Engineer: The target is the protein component of ribonuclease P from Gordonia, part of the enzyme that trims precursor tRNAs.

Target sequence: MNAQQTSRRLVRGDFGRTIKSGARVGSRDLTIHFLRVGSAWPDAAGVRKDVALVGGPWFGLIVSKAVGNSVVRHTVARRLRAAFAYLCDSVDLGETYVVIRARPSAATASSLELGKQLVQALKKMESR

The starting design, a 76-residue minibinder: SPEERAARDAHDSLLSRLEIAVMKVHFSAASEEEKARRKARIVEELGREFGELARKYGDSELLEVFRKEFRRIASD

Backbone model:
Amino acid sequence: MNAQQTSRRLVRGDFGRTIKSGARVGSRDLTIHFLRVGSAWPDAAGVRKDVALVGGPWFGLIVSKAVGNSVVRHTVARRLRAAFAYLCDSVDLGETYVVIRARPSAATASSLELGKQLVQALKKMESR
Amino acid sequence: SPEERAARDAHDSLLSRLEIAVMKVHFSAASEEEKARRKARIVEELGREFGELARKYGDSELLEVFRKEFRRIASD
């Protein structure tokens, strides 16, 4: 079952929370964080008022200067957006924050290779 | 410049469409022979669109970056 086609960019506060509190999965070219939104969001004392929109998934990309110059970083970001779009079409992520950090090696990875890594990362996270 | 940004945006949009379409074929349940046929059709159709964008915006170093990327995705 595919998730609804709405995936939204993370706001800055949600980046930090996802990296700090999310499940972290590494791959050859990526570090990926998954953080599911629960009924007691953002923590046991919370009431879901800081979730900007209902539905998910929400995602953010971190493509630092270590990956390459601006042309390379733009290319990597485009590939990652395509890979994430494929993932959303293939898997129901639900209300999940996803942060994808590109390692320097991502500069030479195809969208297909990155897509495979995202699918595998989700499987690893779900098997825990 | 505005013209360079428009060219970049148009080429990025086309490359994103190509990447997504190729991934959907790759992960589909189709036979390898059917996957190859579907991919060839996608590459042919988007290749014609690529040619149209290249003619519209002209040749440049930026265009060569996009052409190389198109060929890389098409061979994947």

Where does it sit?

Analyst: On a largely helical surface of the target, where His74, Arg78 and Arg79 form a basic patch beside the more hydrophobic Ala82, Ala83, Tyr86 and Leu112. The binder faces it with helices 1 and 3. All structures and binding outcomes here are computed, not measured.

Engineer: The binder's Asp12, in helix 1, packs against and hydrogen-bonds to target His74 and forms a salt bridge with Arg78. After Asp12→Lys, does binding go down?

Analyst: Yes, predicted binding goes down sharply. The mutant has no reliable placement on the target, so its contacts are unknown. Lysine probably turns the attraction to Arg78 into repulsion. The starting design remains the running best.

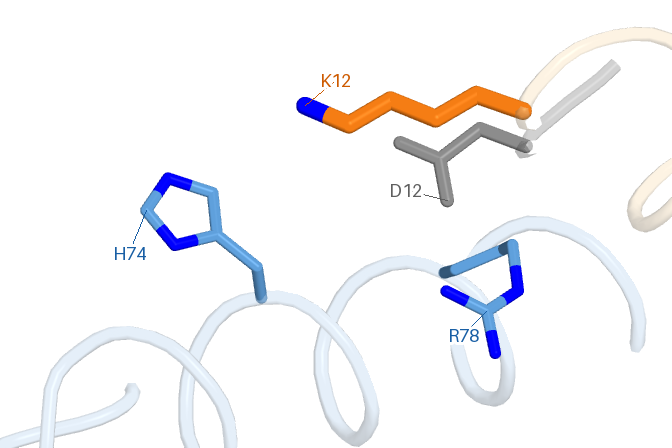
Asp12→Lys beside target His74 and Arg78, with the old side chain gray, the new one orange and target residues blue. Each close-up shows one of several predicted models, with close polar atoms joined by dashes; a bond that most other predictions lack is treated as absent in the text.

Engineer: In helix 3, binder Arg72 lies close to another positive charge, target Arg79. Does Arg72→Met strengthen binding?

Analyst: Yes, it is predicted to strengthen binding. Methionine only grazes Arg79, so the gain likely comes from removing the repulsion between two arginines. This mutant becomes the running best.

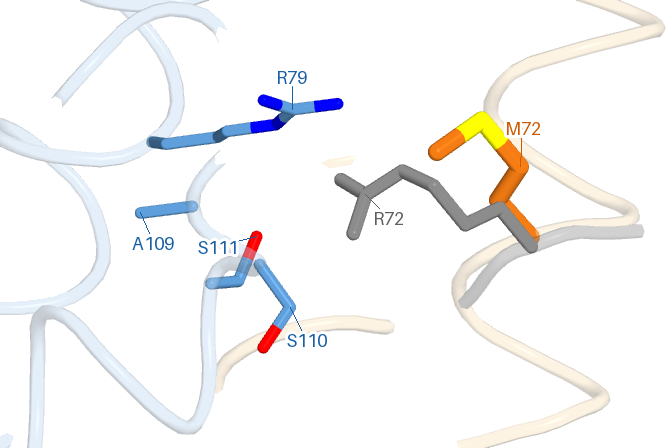
Arg72→Met with target Arg79, Ala109, Ser110 and Ser111.

Engineer: Binder Arg8, in helix 1, only brushes target His74. Is the Arg8→Thr mutant expected to keep, gain or lose binding?

Analyst: It is expected to gain binding. Threonine makes equally little contact with His74, so the contacts don't explain it, though shedding positive charge near a basic surface may help. Thr8 joins Met72 in the running best.

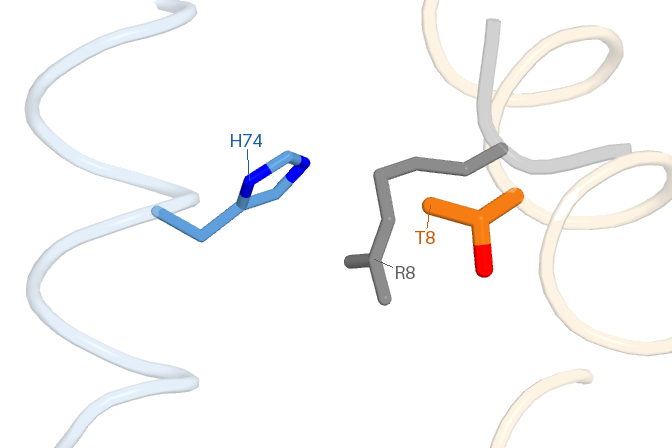
Arg8→Thr near target His74.

Engineer: Binder Asp12 rests against target His74 and Arg78, with its hydrogen bond and salt bridge in place. State whether Asp12→Asn is favourable or unfavourable for binding.

Analyst: Strongly unfavourable, by prediction. Asparagine touches Arg78 and hydrogen-bonds to it, but the salt bridge and the His74 contacts are gone. Since a neutral residue of similar shape fares badly, as lysine does, the negative charge itself seems to matter.

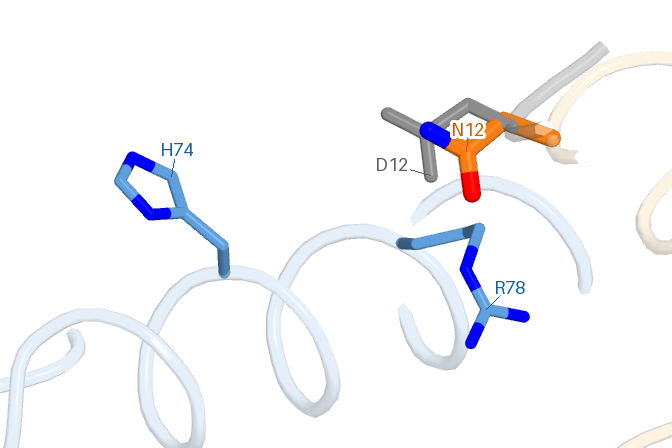
Asp12→Asn with target His74 and Arg78.

Engineer: Leu15, in the binder's helix 1, lies against target Arg78. Does Leu15→Ile leave binding intact?

Analyst: Yes, predicted binding is essentially untouched. Isoleucine still meets Arg78, although binder Asp76 loses contact with target Leu112. Either isomer can apparently cover the arginine's hydrocarbon stem. The running best keeps leucine.

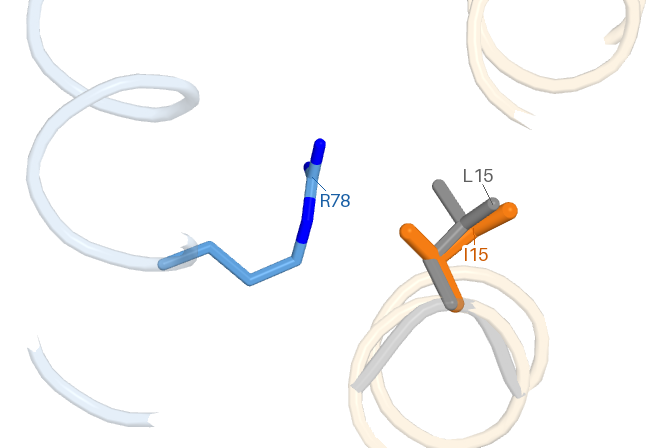
Leu15→Ile beside target Arg78.

Engineer: Asp76, in a loop at the binder's C-terminus, touches target Leu112. In what direction, if any, would Asp76→Leu move binding?

Analyst: Steeply downward, in the prediction. Leucine still touches Leu112, and binder Phe27 gains contact there, but packing is lost between binder Asp12 and target Arg78, binder Lys24 and target Tyr86, and binder His26 and target Lys116. A hydrophobic terminus may seat the binder differently, loosening helix 1.

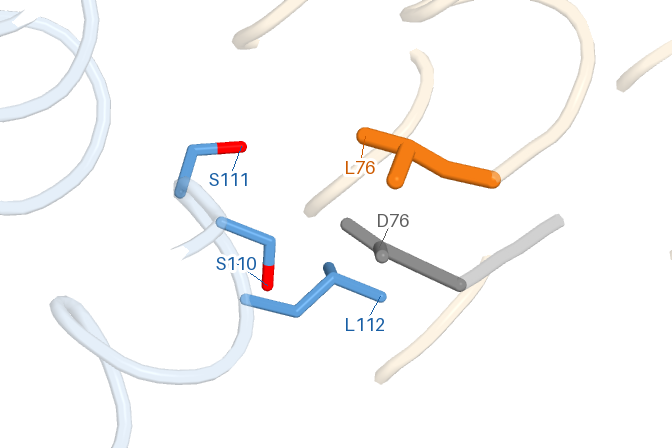
Asp76→Leu with target Ser110, Ser111 and Leu112.

Engineer: Binder Met23, in helix 1, nestles against target Ala82, Ala83 and Tyr86. Does binding drop after Met23→Ile?

Analyst: No, computed binding stays level. Isoleucine keeps Ala83 and Tyr86, gives up Ala82, and reaches target Ser111 and Leu112. This patch seems to accept either hydrophobic shape. Methionine stays.

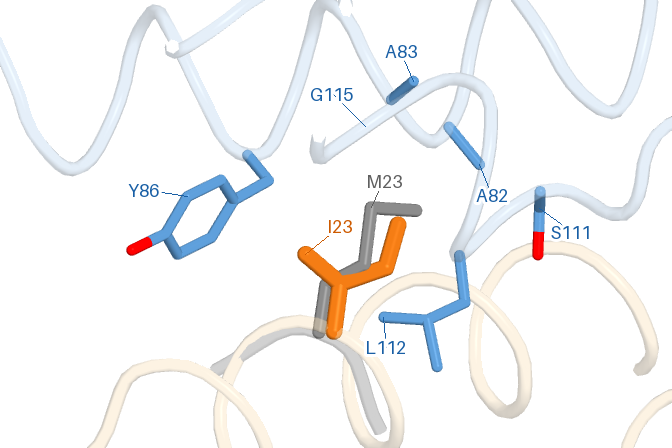
Met23→Ile among target Ala82, Ala83, Tyr86, Ser111 and Leu112.

Engineer: Glu19, in the binder's helix 1, forms a salt bridge with target Arg78 and presses against Arg79, Ala82 and Ser111. Does Glu19→Ala make binding stronger?

Analyst: Yes, modelled binding is much stronger, despite the lost salt bridge. Alanine only skims Ala82 and Ser111, but binder Met23, Val65 and Met72 gain contact with target Leu112, Val71 and Ser110, respectively. Glutamate may be too bulky here, with a small residue letting both helices settle onto the target. The running best now carries Ala19 along with Thr8 and Met72.

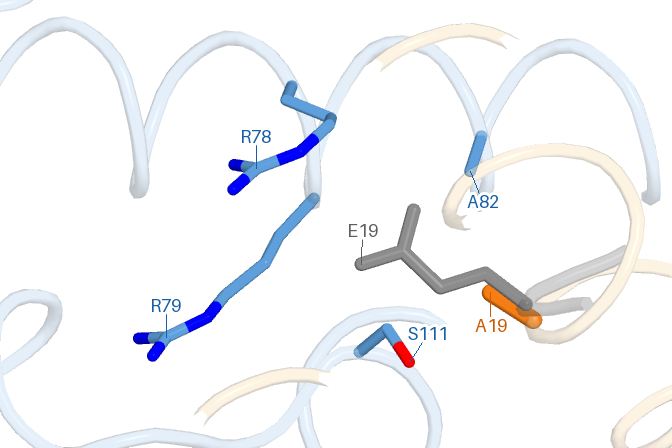
Glu19→Ala with target Arg78, Arg79, Ala82 and Ser111.

Engineer: Binder His26, in helix 1, leans on target Leu112 and Lys116. Should the His26→Phe mutant keep, gain or lose binding?

Analyst: It is predicted to keep it. Phenylalanine contacts the same residues, which suggests that the ring's packing matters more than histidine's nitrogens. His26 is retained.

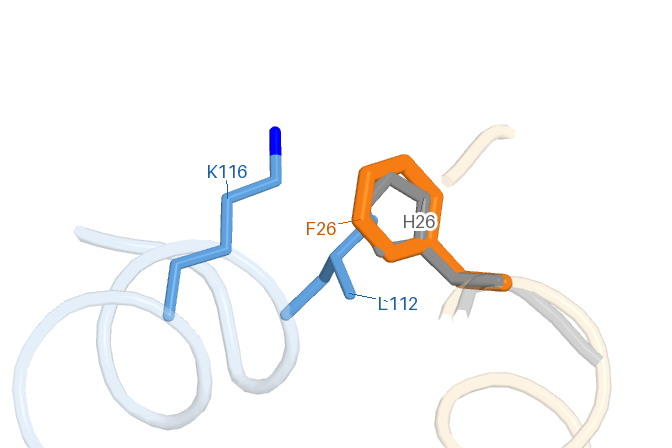
His26→Phe beside target Leu112 and Lys116.

Engineer: Binder Glu69, in helix 3, makes a salt bridge with target Arg79. Is Glu69→Thr favourable or unfavourable?

Analyst: Very unfavourable for predicted binding. The binder shifts, and threonine hydrogen-bonds to target His74 while touching it and Thr75. Binder Phe27, Phe66 and Lys68 pick up target Gly115, His74 and Val71, respectively, but binder Asp12 loses His74 and binder Met23 loses target Leu112. The salt bridge probably holds the binder in register, and the new contacts don't compensate.

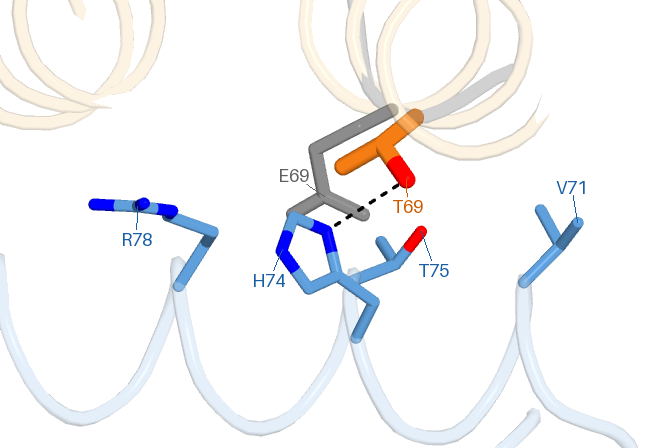
Glu69→Thr, with the old binder laid onto the new pose, near target Val71, His74, Thr75 and Arg78.

Engineer: Ser16, in the binder's helix 1, has only glancing contact with target Arg78 and Ala82. Does binding survive Ser16→Glu?

Analyst: Yes, it is computed to be essentially unchanged. Glutamate lies against target Arg78, Arg81 and Ala82, and both it and binder Asp12 form salt bridges with Arg81. The cost of stripping water from a flexible, charged side chain may cancel those gains. Serine stays.

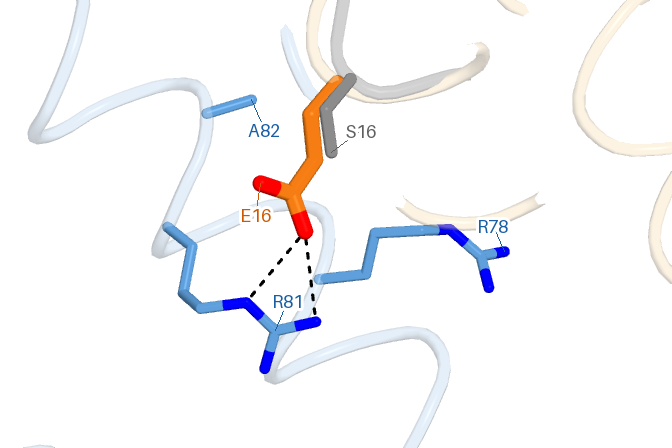
Ser16→Glu with target Arg78, Arg81 and Ala82.

Engineer: Binder Phe27, in helix 1, sits against target Tyr86, Lys116 and Val119. Which way, if any, would Phe27→Arg move binding?

Analyst: Far downward, as modelled. Arginine hydrogen-bonds to Tyr86 and still touches it and Val119, but neither it nor binder His26 packs against Lys116. Binder Asp76 also loses a hydrogen bond to target Ser110. A positive charge likely suits neither the hydrophobic surface nor the nearby lysine.

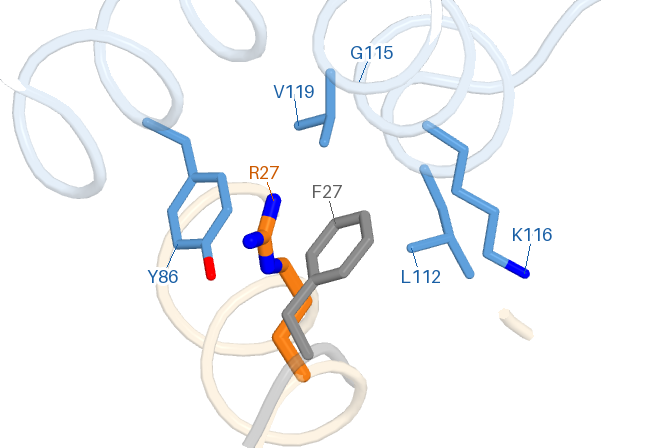
Phe27→Arg among target Tyr86, Leu112, Lys116 and Val119.

Engineer: Back to binder His26, whose side chain contacts target Leu112 and Lys116. After His26→Asp, does binding fall?

Analyst: Yes, predicted binding falls a long way. Aspartate keeps Leu112 but loses Lys116, despite their opposite charges. Packing also disappears between binder Asp12 and target His74, and between binder Val65 and target Val71. Aspartate is probably too short and polar to cover the surface that histidine or phenylalanine covers.

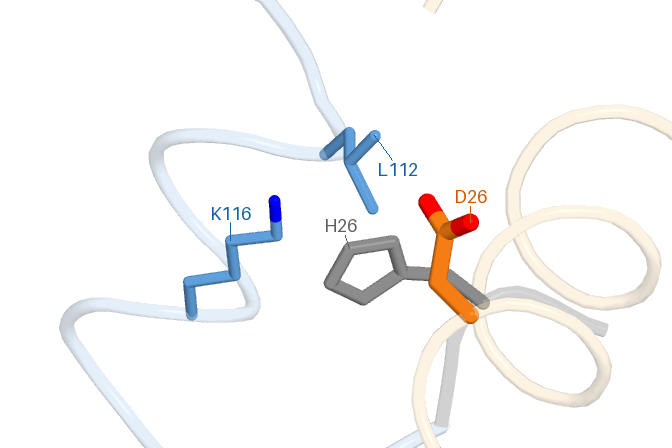
His26→Asp beside target Leu112 and Lys116.

Engineer: Met72, in the binder's helix 3, now rests on target Ser110. Does Met72→Asp strengthen binding?

Analyst: No, predicted binding stays about the same. Aspartate has no lasting target contact. Binder Ile20 gains target Tyr86, while binder Met23 trades target Ala82 and Leu112 for Gly115. That such different residues serve equally suggests that the main need at position 72 is to avoid arginine's positive charge. Methionine remains.

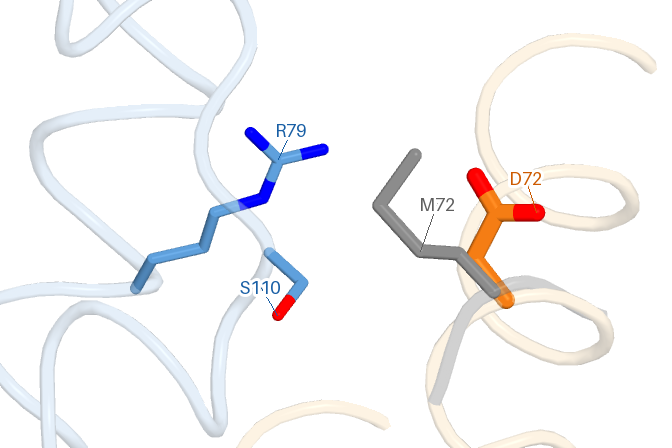
Met72→Asp near target Arg79 and Ser110.

Engineer: Binder Val65, in helix 3, touches target Val71. Is the Val65→Ala mutant likely to keep, gain or lose binding?

Analyst: It is expected to keep it. Alanine no longer reaches the target consistently, so this contact probably contributes little. The running best is unchanged.

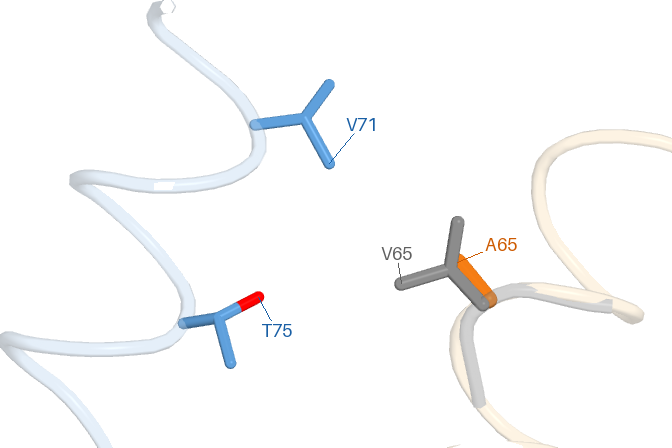
Val65→Ala near target Val71 and Thr75.

Engineer: At that same contact with target Val71, does the binder mutation Val65→Ile leave binding intact?

Analyst: Yes, modelled binding is essentially the same. Isoleucine maintains the contact with Val71. Neither shrinking nor enlarging the side chain makes much difference, which suggests a tolerant edge of the interface. Valine stays.

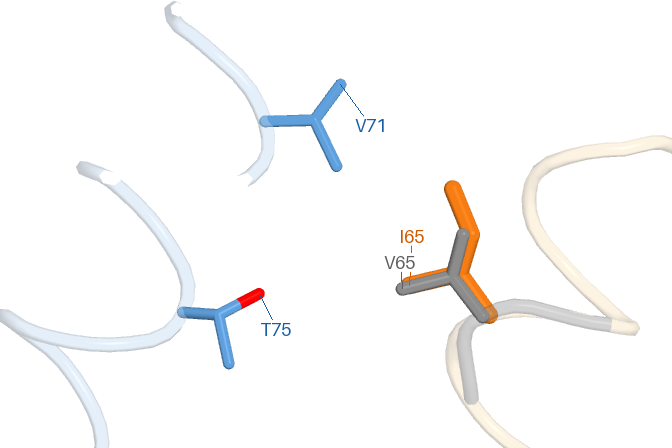
Val65→Ile near target Val71 and Thr75.

Engineer: Binder Ala19, in helix 1, just brushes target Ala82 and Ser111. In what direction, if any, would Ala19→Leu move binding?

Analyst: Sharply downward, by prediction. Leucine presses against both residues, binder Met23 reaches target Gly115, and binder Glu69 hydrogen-bonds to Ser111. However, Met23 loses target Ala82 and Leu112, and binder Asp12 stops packing against target His74. Charged glutamate and hydrophobic leucine both fare far worse than alanine, so size is the likely problem.

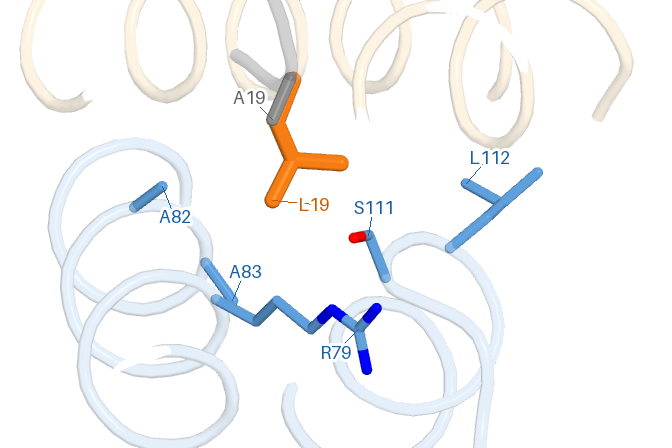
Ala19→Leu among target Arg79, Ala82, Ala83, Ser111 and Leu112.

Engineer: Ile20, in the binder's helix 1, covers target Ala82 and Ala85. Does binding go down with Ile20→Val?

Analyst: No, it is predicted to stay level. The shorter valine keeps Ala82 and loses Ala85, a contact that appears dispensable. The running best keeps isoleucine.

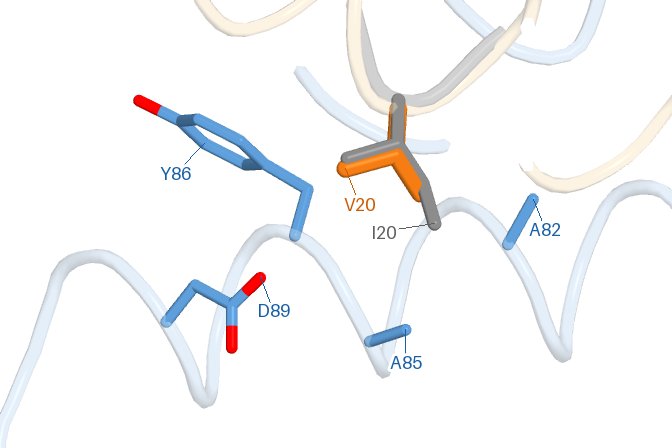
Ile20→Val with target Ala82, Ala85, Tyr86 and Asp89.

Engineer: Binder Phe27 has its ring against target Tyr86, Lys116 and Val119. Does Phe27→His strengthen binding?

Analyst: No, computed binding gets weaker. Histidine retains only Tyr86, and binder Asp76 loses its hydrogen bond to target Ser110. The loss is milder than with arginine, perhaps because a smaller, polar ring partly replaces phenylalanine without bringing a full positive charge.

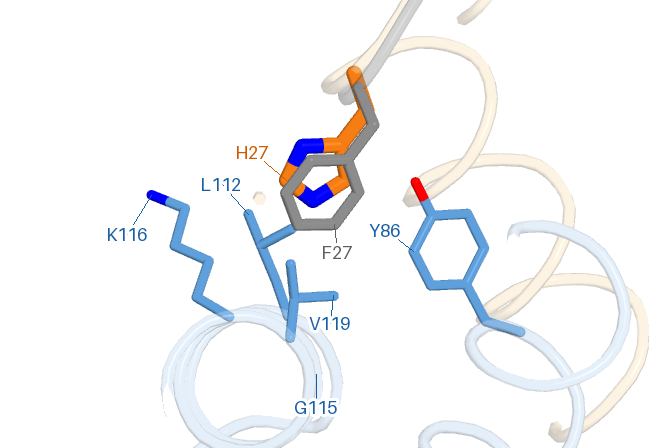
Phe27→His among target Tyr86, Leu112, Lys116 and Val119.

Engineer: Which design is best overall?

Analyst: The one carrying Arg8→Thr, Glu19→Ala and Arg72→Met. It is predicted to bind far better than the starting design, and its interface is modelled with confidence.

Its sequence: SPEERAATDAHDSLLSRLAIAVMKVHFSAASEEEKARRKARIVEELGREFGELARKYGDSELLEVFRKEFRMIASD

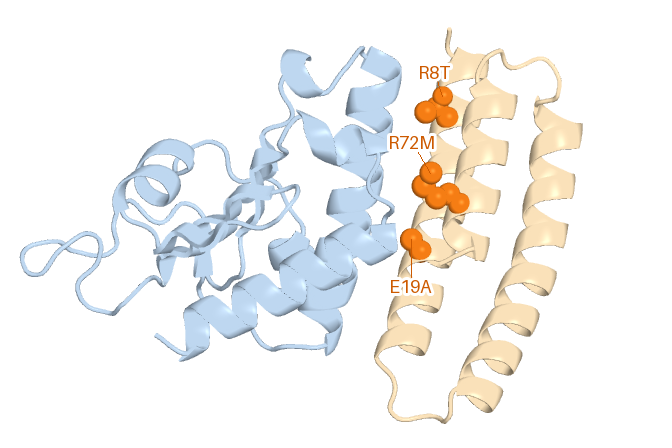
The whole final complex, with the target pale blue, the binder pale orange and the side chains that differ from the start as orange spheres.

Engineer: What does this target want from a binder?

Analyst: The predictions favour well-placed acids facing the basic patch: binder Asp12 against target His74 and Arg78, and binder Glu69 against target Arg79. They also favour the binder's terminal Asp76, which in the final design hydrogen-bonds to target Ser110 and the backbone of Leu112. Further acids at binder positions 16 and 72 bring no clear gain.

Over the target surface running from Ala82 and Tyr86 to Leu112, Lys116 and Val119, they favour phenylalanine at binder position 27 and a ring, histidine or phenylalanine, at 26. Positions 15, 20, 23 and 65 tolerate the modest hydrophobic swaps tried. Position 19 does best with a small alanine, even at the price of a salt bridge.

For predicted binding, the things to avoid in the binder are positive charge at 8, 12, 27 and 72, loss of the acids at 12, 69 and 76, aspartate at 26, a polar ring at 27, and bulk at 19.